The chemical problem at this site was how to cover exposed greasy side chains while also accommodating the acidic groups scattered among them, on a surface made partly of loops and partly of helices. The target was an anti-sigma factor antagonist from an unclassified Streptomyces, possibly just one domain of it, and the binder was a 119-residue nanobody. All structures and outcomes here were computed, and none was measured in an assay.

Target: MANGWTVVEANEEIDIVSAPLVHAAVIRRLAEDHRHFVLDLCSTHFLDSMGLGMIVAVTKRIKTRQGSLRIACSDERLLRVFFLGGLRHIYSFHDSVEQAIAQPPSEEGLAGWPGRRN

Starting nanobody: QVQLVESGGGLVQAGGSLRLSCAASGYTLSGSSTGWYRQAPGKERELVAGISSRSSRTYYADSVKGRFTISRDNAKNTVYLQMNSLKPEDTAVYYCAADKSDDFDDTYWGQGTQVTVSS

Predicted starting complex, target first:
Amino acid sequence: MANGWTVVEANEEIDIVSAPLVHAAVIRRLAEDHRHFVLDLCSTHFLDSMGLGMIVAVTKRIKTRQGSLRIACSDERLLRVFFLGGLRHIYSFHDSVEQAIAQPPSEEGLAGWPGRRN
Amino acid sequence: QVQLVESGGGLVQAGGSLRLSCAASGYTLSGSSTGWYRQAPGKERELVAGISSRSSRTYYADSVKGRFTISRDNAKNTVYLQMNSLKPEDTAVYYCAADKSDDFDDTYWGQGTQVTVSS
């Protein structure tokens, strides 16, 4: 854990094969009473609709535990996947893990979820 | 328009085998992540096996590891699920799904094929 955040590193490709592994890592940490996550996409160069569905699924699980999720990603191609998927306003996006964890967990993690703004 | 059609389901005794097929039309599976999901009555749909779009990487749920094998035949535009050593717990409707990489409106889904394993 770093500054109250649990950083989960994603694979270089997030698709039907790797998404279950990321999902399981988050679920295990939730069972260990972790609630505040950064999904590290800094090494990720491919994300498809099935990978995006996994991210939405883990978000729902984290929200059930009153937790928060931030996305570390500066690759505009990947950011476009979130934007086209209608998730631009759901997550806090950060250029790096260092930026994502700079402030301890607080209101930002839950501010955009669920539908705090339209 | 895209259509995924599952076939190969049926009734089989425990310990038996089935092979499911997912044939695609209007869409080329060779560049797409494809997977098999299943849903038993009253339960959530779960991912059973997946095959990546960009490599030969595969995923299997723990409950089917060592018993099920996913494969892709690009010439036939078809994905298969070989199911061996079937158990009553494998009874479900099995769905094929494929990724729509350039459009995030949706994942393509088939209509499903019933698999029933009797003890």

Numbering runs sequentially along each chain rather than following an antibody scheme. In the starting model, the nanobody's CDR1 and CDR2 faced the target loop spanning Glu13 to Val17, while CDR3 reached target Asp48, Ser49 and nearby helical residues. A script chose the mutations, all in the nanobody. Each mutant was compared with the parent, meaning the best design up to then.

The first mutation was p.Tyr59Ile in CDR2, where the tyrosine lay against target Val17 and Pro20. Carrying it, the binder was predicted to attach less firmly. No reliable pose emerged. A branched aliphatic side chain probably could not replace the broad ring over those nonpolar residues.

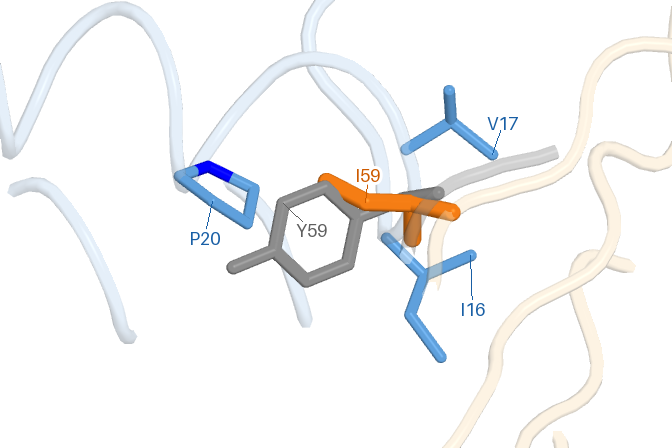
The p.Tyr59Ile site with target Ile16, Val17 and Pro20, with the old side chain gray, the new one orange and target residues blue in these close-ups. The close-ups each come from a single predicted structure, whose polar contacts are dashed; only those that persist from model to model count as bonds in the text.

In CDR1, p.Gly35Val replaced a glycine that only grazed target Ile16. The computed verdict was strongly destabilizing for binding. The model could not place the mutant confidently, suggesting that the room left by glycine was needed, perhaps for Ile16 itself.

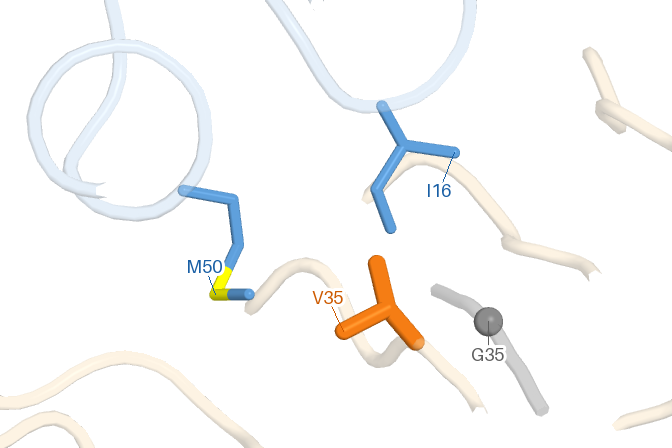
The p.Gly35Val site with target Ile16 and Met50.

The CDR3 mutation p.Lys100Arg changed a lysine that brushed target Ser49. Taken on its own, it appeared binding-neutral in the prediction, and the parent stayed. Arginine kept both the positive charge and the marginal contact, so little had changed at the interface.

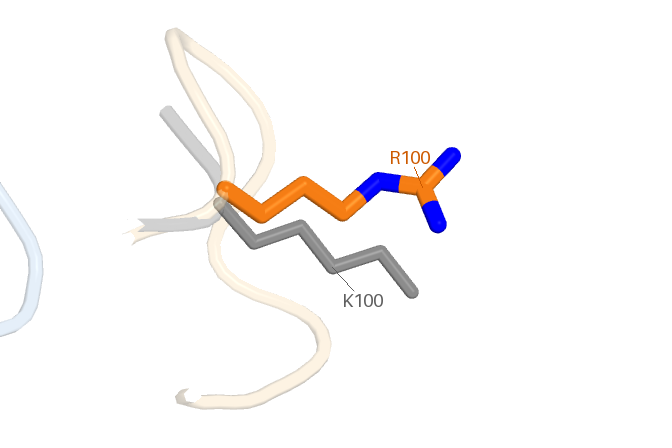
The p.Lys100Arg site, with no target residue near enough to draw.

In p.Ser52Asp/p.Asp99Gly, the CDR2 serine had lightly touched target Asp15 and Val17. The CDR3 aspartate had hydrogen-bonded to target Ser49 and rested against Met50 and the like-charged Asp48. As far as predicted binding went, the pair was detrimental, and its pose was uncertain. Removing one repulsion may have been outweighed by creating another near Asp15 or by losing the Ser49 bonds, but the two effects could not be separated.

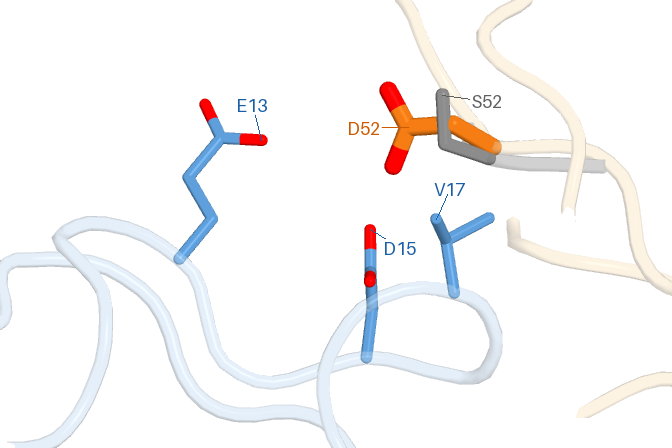
The p.Ser52Asp mutation laid onto the parent's pose, with target Glu13, Asp15 and Val17.

With p.Gly35Tyr, an aromatic ring replaced the glycine beside target Ile16. The calculation returned a large loss, without a dependable pose. If valine was already too bulky here, tyrosine would presumably have crowded the spot further.

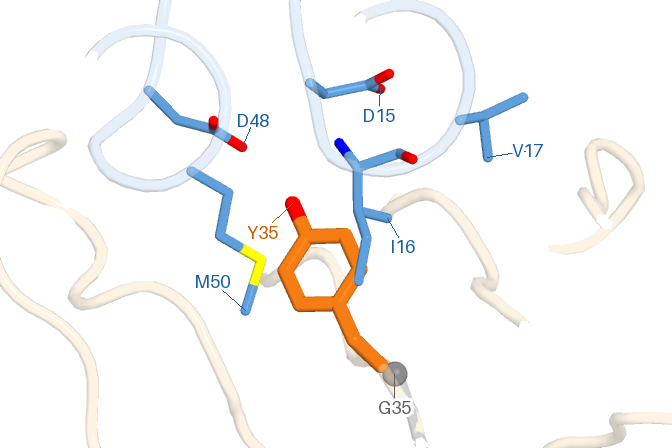
The p.Gly35Tyr mutation laid onto the parent's pose, with target Asp15, Ile16, Val17, Asp48 and Met50.

In CDR2, p.Thr58Tyr altered a threonine in glancing contact with target Val17. It probably made no difference to modelled binding and was not kept. The tyrosine touched Val17 just as lightly, suggesting that it pointed mostly away. Framework Tyr37 gained a contact with target Ile16, without evident benefit.

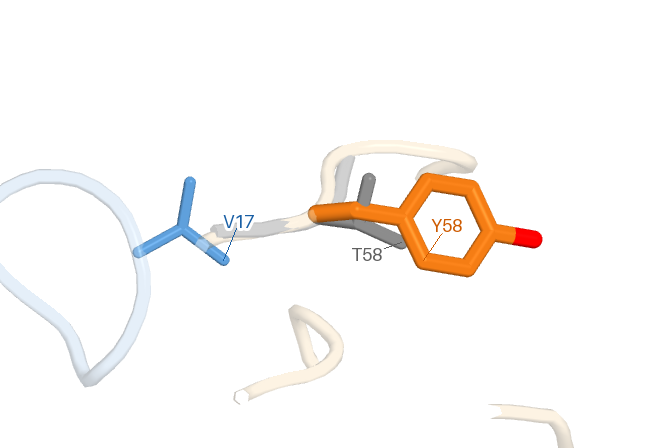
The p.Thr58Tyr site with target Val17.

The mutant p.Ser52Ile/p.Arg54Gly changed two CDR2 residues: the serine near target Asp15 and Val17, and an arginine that formed a salt bridge with target Glu13 and leaned on Phe46. With both changes, the binder was expected to attach much less firmly. It had no trustworthy pose. Crowding at position 52, loss of the arginine's contacts, or both could have been responsible.

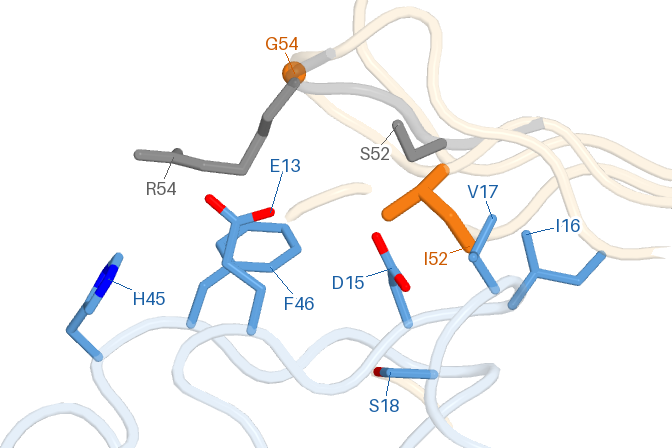
The p.Ser52Ile/p.Arg54Gly mutations laid onto the parent's pose, with target Glu13, Asp15, Ile16, Val17, Ser18, His45 and Phe46.

Next, p.Gly35Asp put an acid in place of the glycine bordering target Ile16. The predicted effect on binding was strongly destabilizing, and the placement was unreliable. Burying a charge beside a hydrocarbon is costly, but since uncharged replacements had also fared badly, lack of space was the simpler inference.

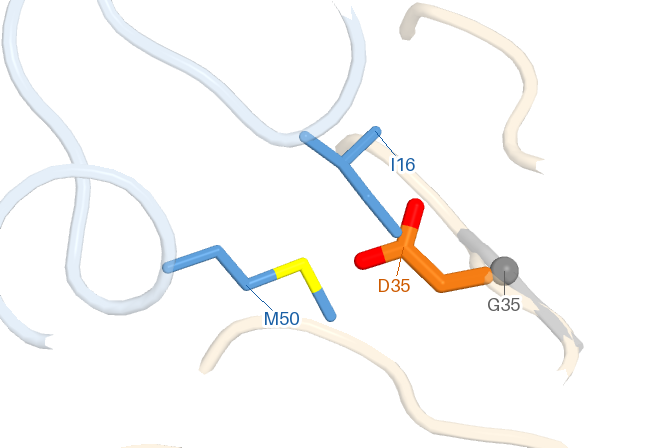
The p.Gly35Asp mutation laid onto the parent's pose, with target Ile16 and Met50.

In p.Ser33Pro/p.Ser53Ala, the CDR1 serine had nestled against target Ile16 and hydrogen-bonded to Asp48, while the CDR2 serine had skimmed target Phe46. Taken together, the mutations appeared to disfavor predicted binding heavily. No convincing pose was found. Proline lacks the hydroxyl and constrains the backbone, making it a plausible cause, though neither mutation was tested alone.

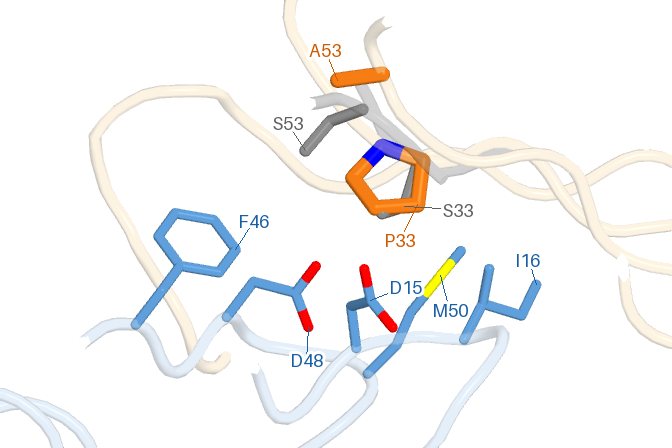
The p.Ser33Pro/p.Ser53Ala mutations laid onto the parent's pose, with target Asp15, Ile16, Phe46, Asp48 and Met50.

The mutation p.Gly50Ala added a methyl group to a CDR2 glycine just within reach of target Ile16 and Val17. For computed binding, it was detrimental. The pose became uncertain, hinting that this hydrophobic pair sat too near the nanobody's backbone to admit even a methyl.

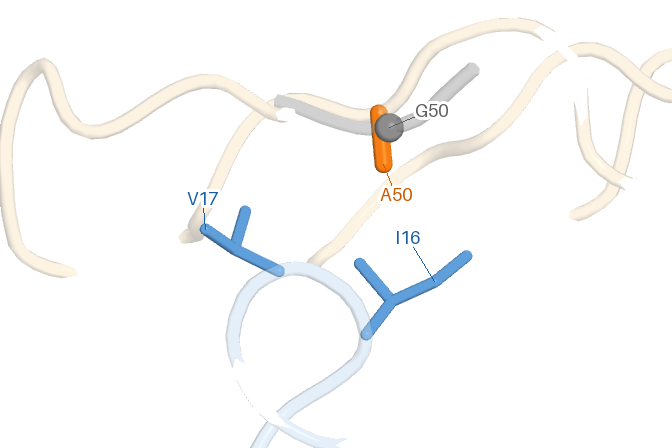
The p.Gly50Ala site with target Ile16 and Val17.

In CDR3, p.Phe104His replaced a ring that rested on target Asp48, Val81 and Leu84. The prediction came back as a gain, and this mutant became the parent. Histidine contacted target Phe46, Asp48 and Val81, and its backbone hydrogen-bonded to that of Ser49. Nanobody Asp105 now covered target Leu84, and Asp106 gained a backbone hydrogen bond to target Ser49. A smaller, more polar ring may have suited the neighboring acid and let the loop settle differently.

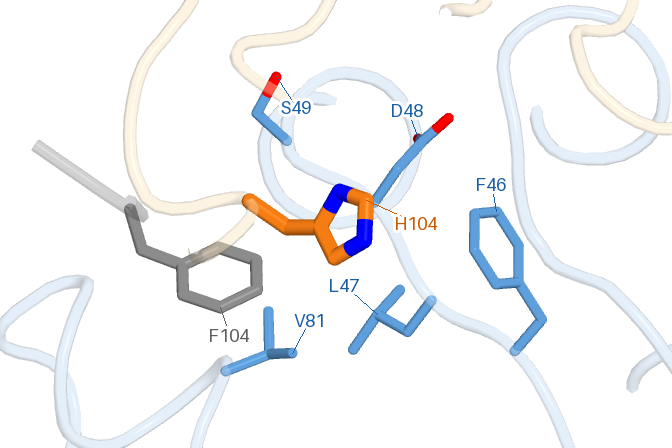
The p.Phe104His site, with the old binder laid onto the new pose, showing target Phe46, Leu47, Asp48, Ser49 and Val81.

In this parent, Ser52 hydrogen-bonded to target Asp15, and p.Ser52His replaced it with an imidazole. That probably impaired binding severely, according to the model, which offered no firm pose. Histidine can donate hydrogen bonds too, so size was the likelier problem, consistent with the earlier pairs that had enlarged this residue.

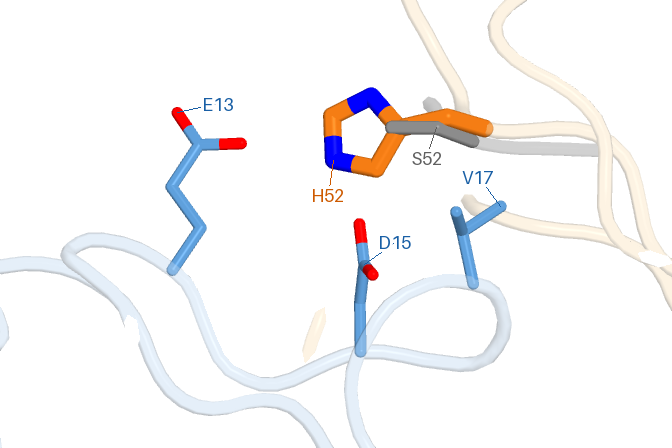
The p.Ser52His mutation laid onto the parent's pose, with target Glu13, Asp15 and Val17.

With p.Ser33Gln/p.Ser53Asn, amides replaced the serine touching target Ile16 and Asp48 and the one at the edge of target Phe46. Carrying both, the binder was predicted to hold on far less firmly. Its position was unresolved. Both side chains remained polar, so their extra length may not have fitted, at either site or both.

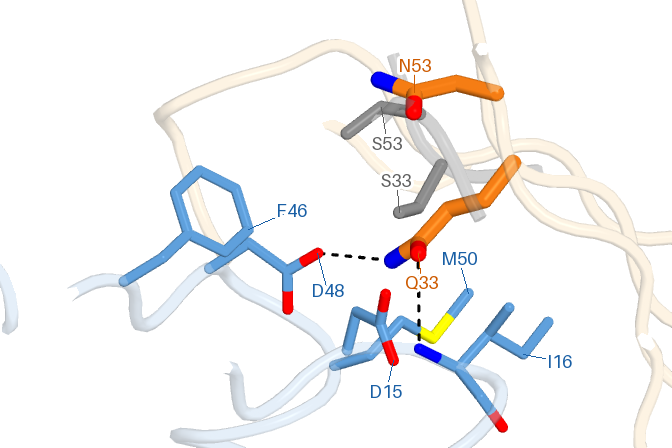
The p.Ser33Gln/p.Ser53Asn sites with target Asp15, Ile16, Phe46, Asp48 and Met50.

The mutant p.Ser55Gly/p.Asp106Ser changed a CDR2 serine with no persistent target contact and the CDR3 aspartate that made a backbone hydrogen bond to target Ser49. The computed verdict was stabilizing for binding, and both mutations passed into the new parent. Ser106 kept that bond, and Gly55 made no steady contact. Nanobody Ser52 lost its bond to target Asp15, and Arg54 lost its salt bridge to target Glu13, so the contacts did not explain the gain. Less negative charge facing an acidic site, or a more flexible CDR2, might have helped.

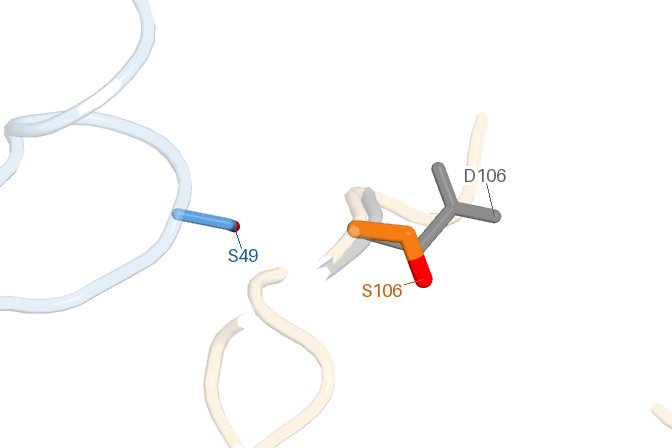
The p.Asp106Ser site with target Ser49.

On this background, p.Gly35Tyr was tried again at the glycine adjoining target Ile16. By itself, it appeared to disfavor modelled binding sharply. Once more no pose was credible, so the changes elsewhere had apparently opened no room here.

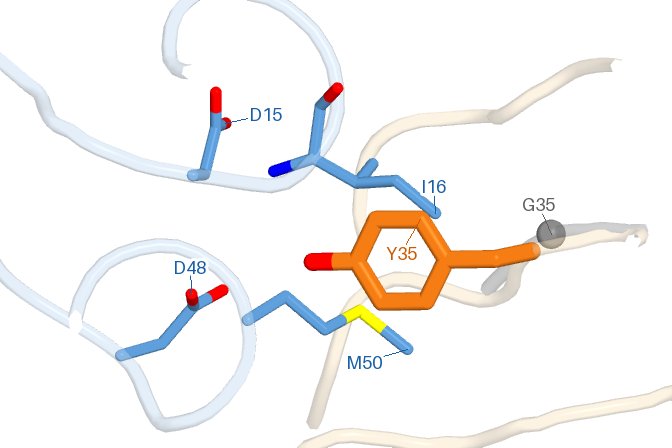
The p.Gly35Tyr mutation laid onto the updated parent's pose, with target Asp15, Ile16, Asp48 and Met50.

In p.Ser33Arg/p.Asp105Ser, the serine had contacted target Ile16 and Asp48, and the CDR3 aspartate had lain against target Leu84. As far as predicted binding went, the combination was highly detrimental and left the pose in doubt. Arginine might pair with Asp48 in principle, but was probably too long for a serine's place. The contribution of Ser105 remained unknown.

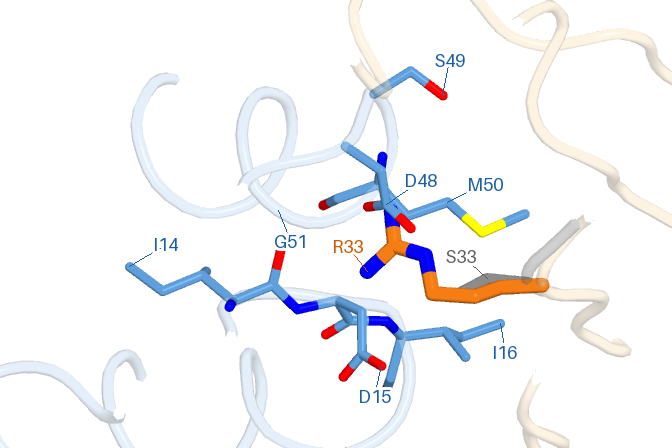
The p.Ser33Arg mutation laid onto the parent's pose, with target Ile14, Asp15, Ile16, Asp48, Ser49, Met50 and Gly51.

The mutation p.His104Ser removed the ring that contacted target Phe46, Asp48 and Val81, at the residue whose backbone bonded to Ser49. The computed result was a large loss. Serine only grazed Ser49, and nanobody Asp105 came away from target Leu84. The salt bridge between nanobody Arg54 and target Glu13 returned but did not compensate. Polarity alone was evidently insufficient, and a ring seemed necessary to fill this spot.

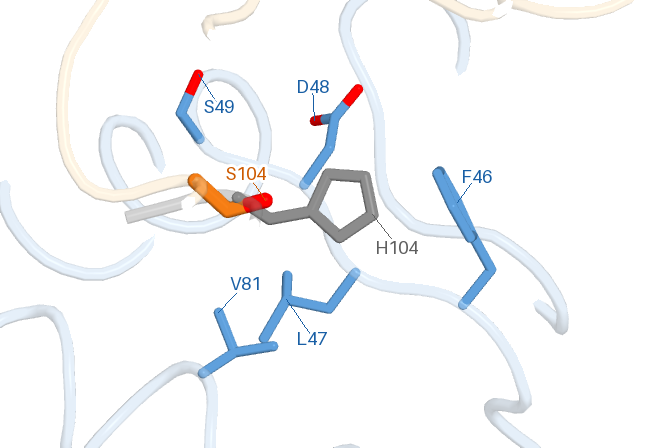
The p.His104Ser site with target Phe46, Leu47, Asp48, Ser49 and Val81.

In CDR2, p.Arg57Ala shortened an arginine that formed salt bridges with target Glu13 and Asp15 and lay along Val17. It probably weakened predicted binding greatly. No pose could be trusted, as would be expected if the arginine had anchored this loop through both its charged tip and its aliphatic stem.

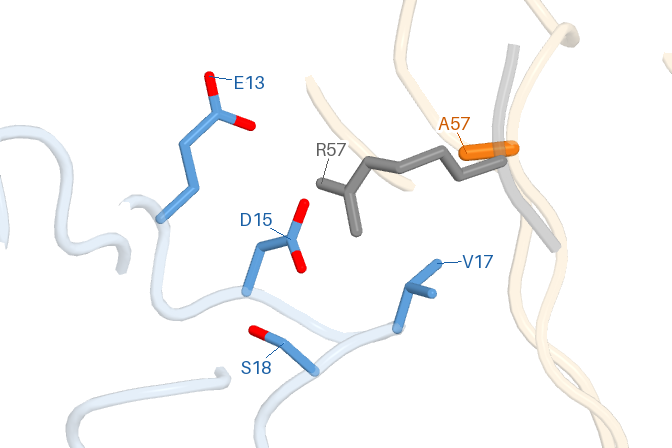
The p.Arg57Ala mutation laid onto the parent's pose, with target Glu13, Asp15, Val17 and Ser18.

In CDR3, p.Asp105Ala replaced the acid resting against target Leu84. Carrying it, the binder was predicted to attach more firmly, and the mutation was kept. Alanine preserved the Leu84 contact. A methyl group likely suited that nonpolar helix surface better than a carboxylate, which is costly to strip of water.

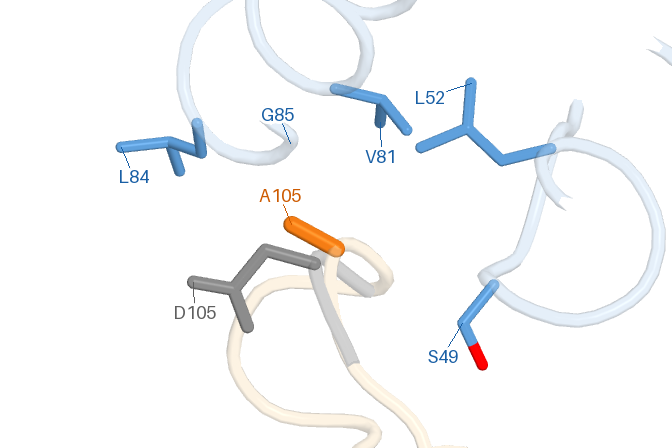
The p.Asp105Ala site with target Ser49, Leu52, Val81, Leu84 and Gly85.

The best design overall was therefore p.Ser55Gly/p.Phe104His/p.Asp105Ala/p.Asp106Ser. It had a confidently modelled interface and far better predicted binding than the starting nanobody.

Final nanobody: QVQLVESGGGLVQAGGSLRLSCAASGYTLSGSSTGWYRQAPGKERELVAGISSRGSRTYYADSVKGRFTISRDNAKNTVYLQMNSLKPEDTAVYYCAADKSDDHASTYWGQGTQVTVSS

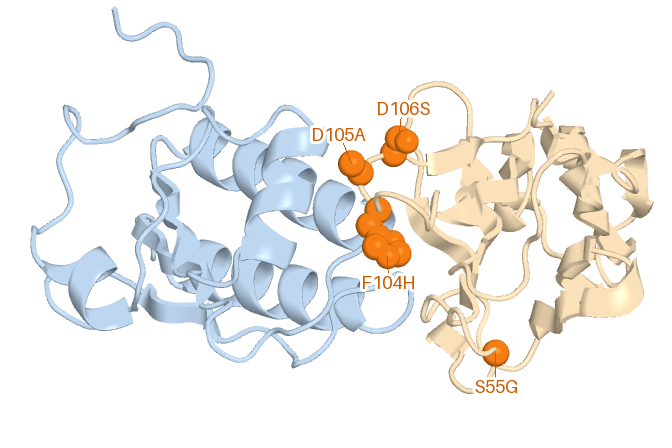
The whole final complex, with the target pale blue, the binder pale orange and side chains that differ from the start as orange spheres.

Along the target's Glu13 to Pro20 stretch, the predictions favored a long cation at binder position 57 to pair with both acids, and an aromatic ring at 59 over Val17 and Pro20. Target Ile16 lay against binder Ser33, Tyr37 and Leu47, and seemed to need the space left by glycines at 35 and 50. A small serine looked best at 52, and probably at 33, where it bonded to target Asp48, although position 33 was only ever changed in pairs.

In CDR3, they favored a compact polar ring at 104 against target Phe46, Asp48 and Val81, and a small nonpolar residue at 105 against target Leu84. Binder Asp99, His104, Ser106 and Thr107 all hydrogen-bonded to target Ser49, with Asp99 tolerated despite the nearby Asp48. The changes to avoid, by these predictions, were adding bulk at 35, 50 or 52, giving up the arginine at 57 or the rings at 59 and 104, and leaving an acid against the target's Leu84.